Target, a bacterial PadR family transcriptional regulator: MIRDFFLGFIRIHVLHHAAEHPVYGLSLIEELRRHGYALSPGTLYPILHGLAEAGYLRLEKRVVGGRVRKYYTSTARGRRALAAARTQITELVREVLGPPPQPSSPPLPSRPASRGVRGRRYRRGATRR

Starting minibinder: SRYLDVFEKYQESFGIYNDEMWKKFIEYLRENGYDVDYDDEDFGDDDEDYLNLMEEFIKKYSQ

Co-folded model of the target and the binder:
Amino acid sequence: MIRDFFLGFIRIHVLHHAAEHPVYGLSLIEELRRHGYALSPGTLYPILHGLAEAGYLRLEKRVVGGRVRKYYTSTARGRRALAAARTQITELVREVLGPPPQPSSPPLPSRPASRGVRGRRYRRGATRR
Amino acid sequence: SRYLDVFEKYQESFGIYNDEMWKKFIEYLRENGYDVDYDDEDFGDDDEDYLNLMEEFIKKYSQ
């Protein structure tokens, strides 16, 4: 259970760093340690592999110092996934780390109000939302 | 893929933070003829023998 949460956070970290510049396994292990994730390669390498298989990362192999090194960059799909994740992270932070919980949350709208519309716009004094 | 399946078994057996067990696996690979270091790139995506050794290692050390 808790392991799956951390794997999700790690995937988001990977997408974030790969969107900034090409990354490889050792560089990510060192970066993630700075953020408190003491991962082994047995954890990180399959994450990179799975993200590349799913089309979120692009793999390029280079020879560096006589050894093969696998470099990963984000794809357009990977950048879209990161953007979607950032939206959900923002909502989660507001819900979990925001003001003290109220006795009950306001219900989500079950559906949009009927929306035939035209020239401008709605009520300014509406809600405290 | 077999690669992700074998690594999932590894993680289920040893956890996601077990650096000591990864060092033991590297030693196991070296005993079986691999010239690898702890932080080298993995070979599993193109190497069936590597994945076979990982499955053997899991059976040996997860008991």

Nothing here was measured: all structures and effects on binding are computed predictions.

## Variant 1: I16L and E41D

In the binder's loops, I16 packs against the target's R3 and T43, and E41 against its R69. The substitutions are predicted to stabilize the complex, and this becomes the working design. L16 adds contact with the target's L7 and a backbone hydrogen bond to its S40. D41 reaches the target's Y24 and hydrogen-bonds to its backbone at G25, L26 and K70. Better fit at either site could explain the gain.

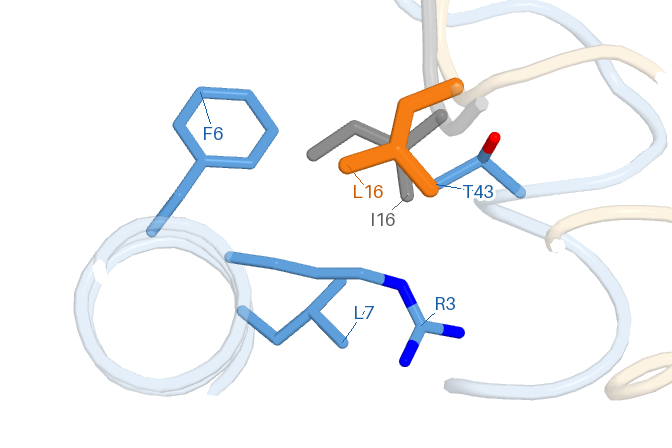
I16L near the target's R3, F6, L7 and T43, with the old side chain gray, the new one orange and target residues blue. Only one of the repeated predictions is pictured each time, with dashes for its possible hydrogen bonds; the text follows the consensus of the predictions, so the two can differ.

## Variant 2: Y3F and D42T

Y3, in the binder's first helix, rests on the target's P46 and H49, while loop residue D42 touches its Y45 and forms a salt bridge with its K70. I read the prediction as a loss for binding. F3 retains only H49, and T42 touches the target's V68 instead. Losing the charge pair or the proline contact may be responsible.

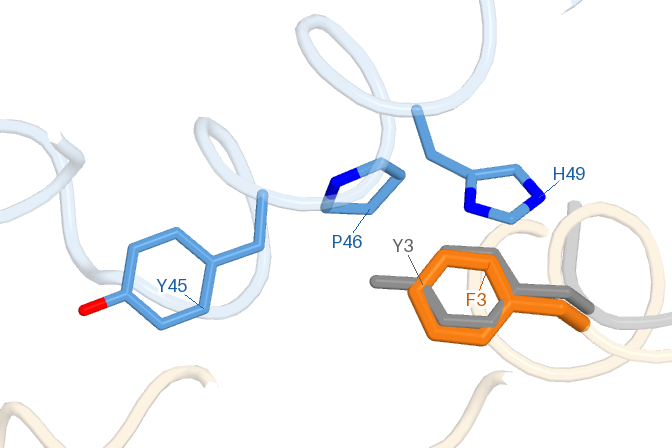
Y3F beside the target's Y45, P46 and H49.

## Variant 3: F7N and L16H

The binder's F7, also in the first helix, covers the target's G42 and P46, and L16 contacts its R3, L7 and T43. These substitutions leave a weaker predicted binder. N7 loses G42, while H16 gives up R3 but hydrogen-bonds to the target's D4. Polar groups probably compensate poorly for the lost hydrophobic packing.

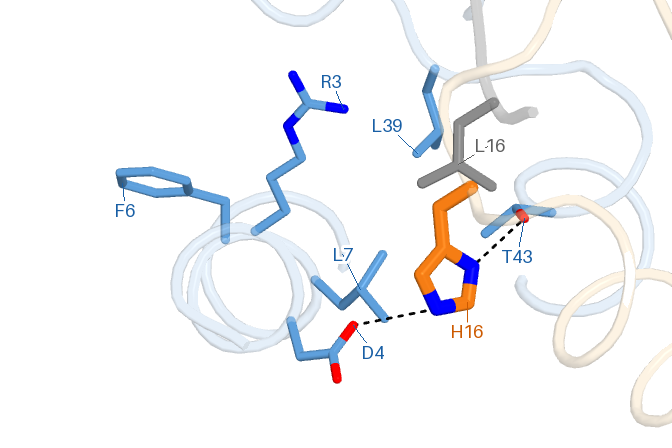
L16H among the target's R3, D4, L7 and T43.

## Variant 4: Y17D and F43I

In the binder's loops, Y17 lies against the target's F6 and A38, and F43 grazes its K70. Predicted binding improves on the working design, so both substitutions are carried forward. D17 forms a salt bridge with the target's R33, touches its A38 and L39, and hydrogen-bonds to the L39 backbone. I43 remains peripheral, making the aspartate the likelier, though unproven, contributor.

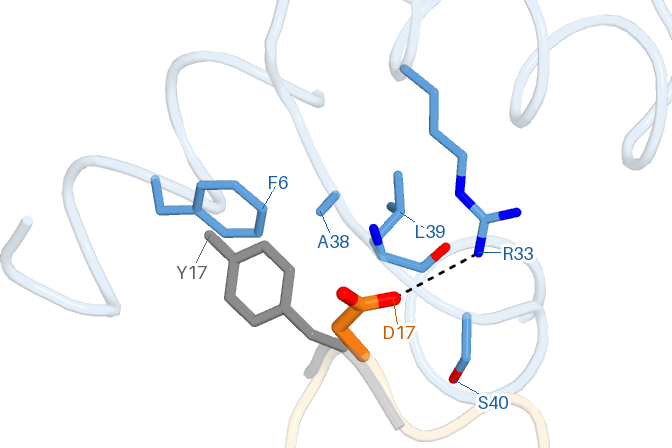
Y17D near the target's R33, A38 and L39.

## Variant 5: Y3S and L16I

The binder's Y3 sits on the target's P46 and H49, and L16 now packs against its R3, F6 and T43. Predicted binding goes down sharply. No reliable pose emerges, so the new contacts cannot be read. Serine may be too small to replace the ring, although isoleucine could share the blame.

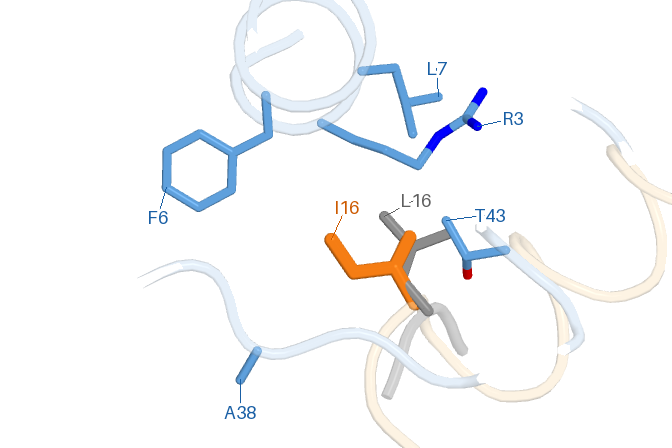
L16I with the target's R3, F6, L7 and T43.

## Variant 6: F7Y and L16F

The binder's F7 meets the target's G42 and P46, and L16 its R3, F6 and T43. The model registers essentially no change in binding, and the working design stays. Y7 preserves both contacts, while F16 keeps leucine's partners and adds the target's L7. Both sites seem to accommodate aromatic rings, though extra contact brings no evident benefit.

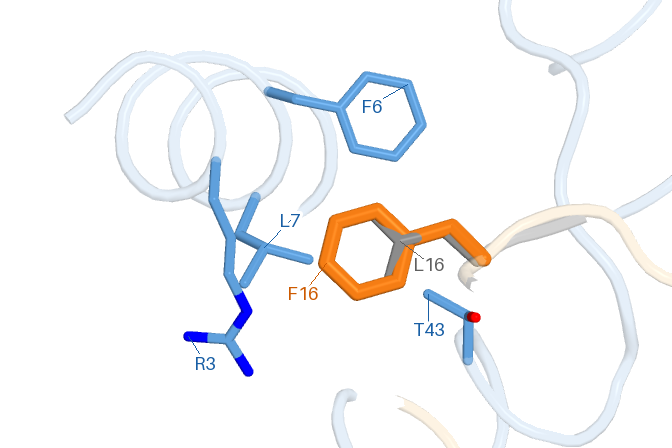
L16F against the target's R3, F6, L7 and T43.

## Variant 7: F7V and I43M

The binder's F7 spans the target's G42 and P46, whereas I43 only brushes its K70. The pair strongly destabilizes the modelled complex. M43 is similarly marginal, but V7 loses G42, and the binder's L4 and Y10 also lose packing. Glycine has no side chain, so covering it probably takes more reach than valine offers.

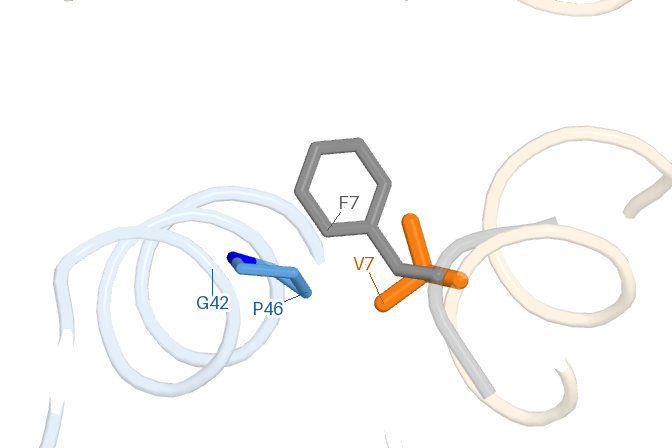
F7V beside the target's G42 and P46.

## Variant 8: N18D and D42E

The binder's loop residue N18 hardly meets the target's S40, while D42 packs on its Y45 and pairs with its K70. As I see it, the prediction is a large loss for binding. D18 gains hydrogen bonds to the target's S40 and T43, but E42 loses the salt bridge. The pose shifts, taking the binder's Y3 and L4 off the target's H49. Keeping the same charge may not suffice when the geometry changes.

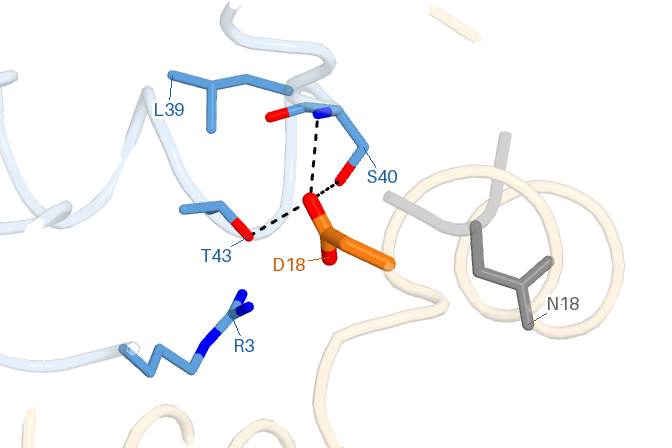
N18D near the target's S40 and T43.

## Variant 9: D17F and D41Y

The binder's D17 pairs with the target's R33, and D41 touches its Y24 and R69 and hydrogen-bonds to its L26 backbone. The substitutions leave a much weaker predicted binder. The pose moves: F17 packs on the target's A38 and L39 without the salt bridge, and Y41 bonds to its backbone at K70 and Y71 instead. Removing two negative charges near arginines plausibly costs more than the rings return.

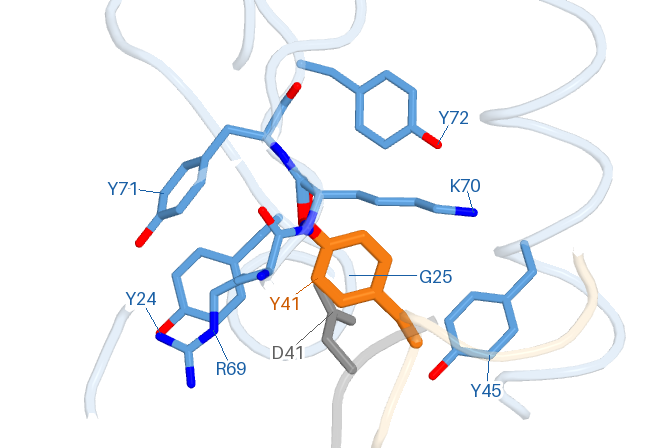
D41Y among the target's Y24, R69, K70 and Y71.

## Variant 10: S1K and L16K

The binder's terminal S1 hydrogen-bonds to the target's E53, and L16 nestles against its R3, F6 and T43. For predicted binding, this is a large step backward. K1 scarcely reaches E53 despite their opposite charges. K16 keeps its backbone bonds but loses R3 and F6, perhaps because a positive charge is unwelcome beside an arginine and a hydrophobic patch.

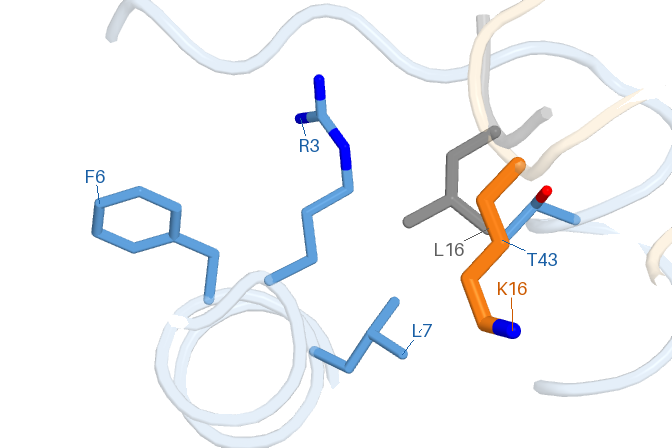
L16K near the target's R3, F6, L7 and T43.

## Variant 11: Y3N and Q11M

In the binder's first helix, Y3 contacts the target's P46 and H49, and Q11 hydrogen-bonds to its R3 and G42 backbone. Predicted binding drops steeply, and the model cannot place the binder with confidence. Asparagine lacks the ring's broad surface and methionine lacks glutamine's amide, so either loss could matter.

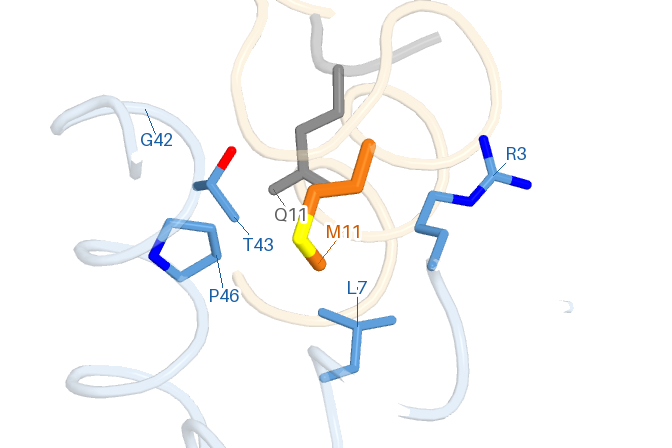
Q11M with the target's R3, G42 and T43.

## Variant 12: F7I and D19Q

The binder's F7 lies over the target's G42 and P46, and D19, in the second helix, forms a salt bridge with its R33. The computed change in binding is a large decrease, with no dependable pose. Isoleucine is hydrophobic but not flat, and glutamine is uncharged, so the variant may weaken two anchors at once.

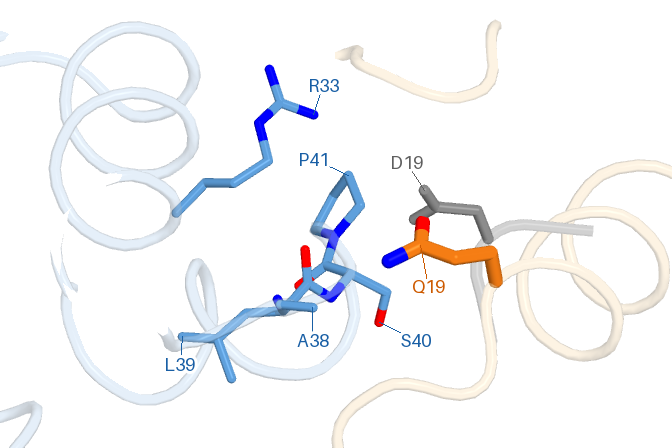
D19Q near the target's R33, S40 and P41.

## Variant 13: L16I and I43F

These substitutions restore two starting residues where the binder's L16 contacts the target's R3, F6 and T43, and I43 skims its K70. They probably destabilize the modelled complex, though the result is uncertain. I16 loses F6 and F43 stays peripheral, hinting that leucine fits better. Because I16 still docks here, Y3S looks the likelier cause of variant 5's collapse.

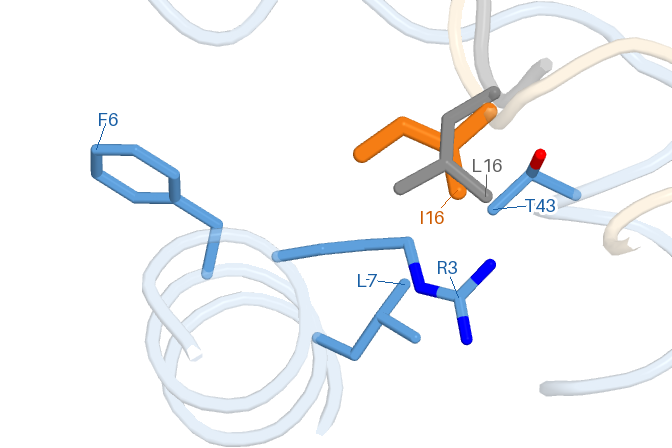
L16I beside the target's R3, F6 and T43.

## Variant 14: Y3T and D17P

The binder's Y3 leans on the target's P46 and H49, while D17 engages its R33, A38 and L39. I take the prediction as a major loss for binding. With no trustworthy pose, chemistry is the only guide: threonine removes the ring, and proline removes the charge while constraining the loop.

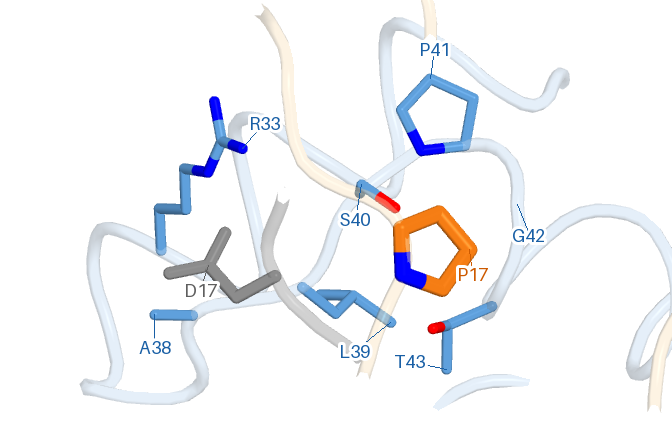
D17P, laid onto the working design's pose, near the target's R33, A38 and L39.

## Variant 15: Y3I and Q11E

The binder's Y3 packs on the target's P46 and H49, and Q11 links its R3 and G42. The substitutions leave a far weaker predicted binder, again without a reliable placement. Isoleucine may lack the shape needed at position 3. Glutamate could attract R3, but cannot donate a hydrogen bond to the G42 backbone as glutamine can.

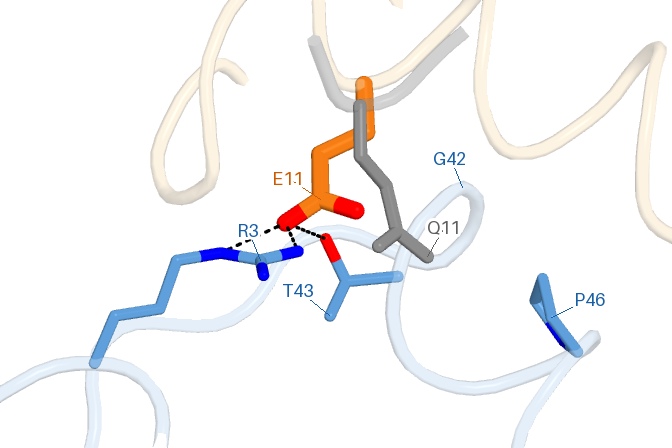
Q11E near the target's R3 and G42.

## Variant 16: Y3N and D41Q

The binder's Y3 covers the target's P46 and H49, and D41 sits by its Y24, L26 and R69. Predicted binding falls far behind the working design. N3 barely reaches H49, and Q41 moves to the target's Y45 and K70. The binder's L16 and D17 also lose hydrogen bonds, suggesting that the disturbance spreads across the interface.

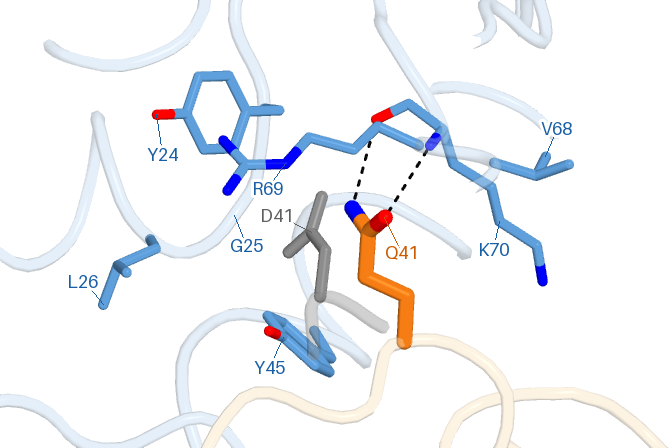
D41Q among the target's Y24, L26, Y45, R69 and K70.

## What the predictions favor

The best design is variant 4, which carries I16L, Y17D, E41D and F43I and is predicted to bind far better than the start, with a confidently modelled interface.

Its sequence: SRYLDVFEKYQESFGLDNDEMWKKFIEYLRENGYDVDYDDDDIGDDDEDYLNLMEEFIKKYSQ

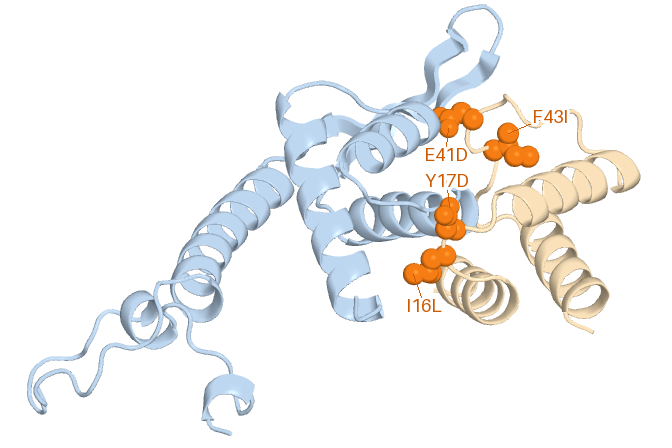
The final complex, with the target pale blue, the binder pale orange and side chains that differ from the start as orange spheres.

Substitutions came in pairs, so preferences at single positions are inferences. Against the target's G42, P46 and H49, the predictions favor aromatic rings: tyrosine at binder position 3 and phenylalanine or tyrosine at 7, supported by L4 and W22. Binder position 16 suits leucine or phenylalanine against the target's R3, F6 and T43, with Q11 supplying hydrogen bonds nearby.

Around this core, they favor aspartates: the binder's D17 and D19 by the target's R33, D41 by its Y24 and R69, and D42 by its K70. Binder position 43 contributes little direct contact.

They argue against non-aromatic residues at binder positions 3 and 7, polar or positive ones at 16, and neutralizing or lengthening those aspartates.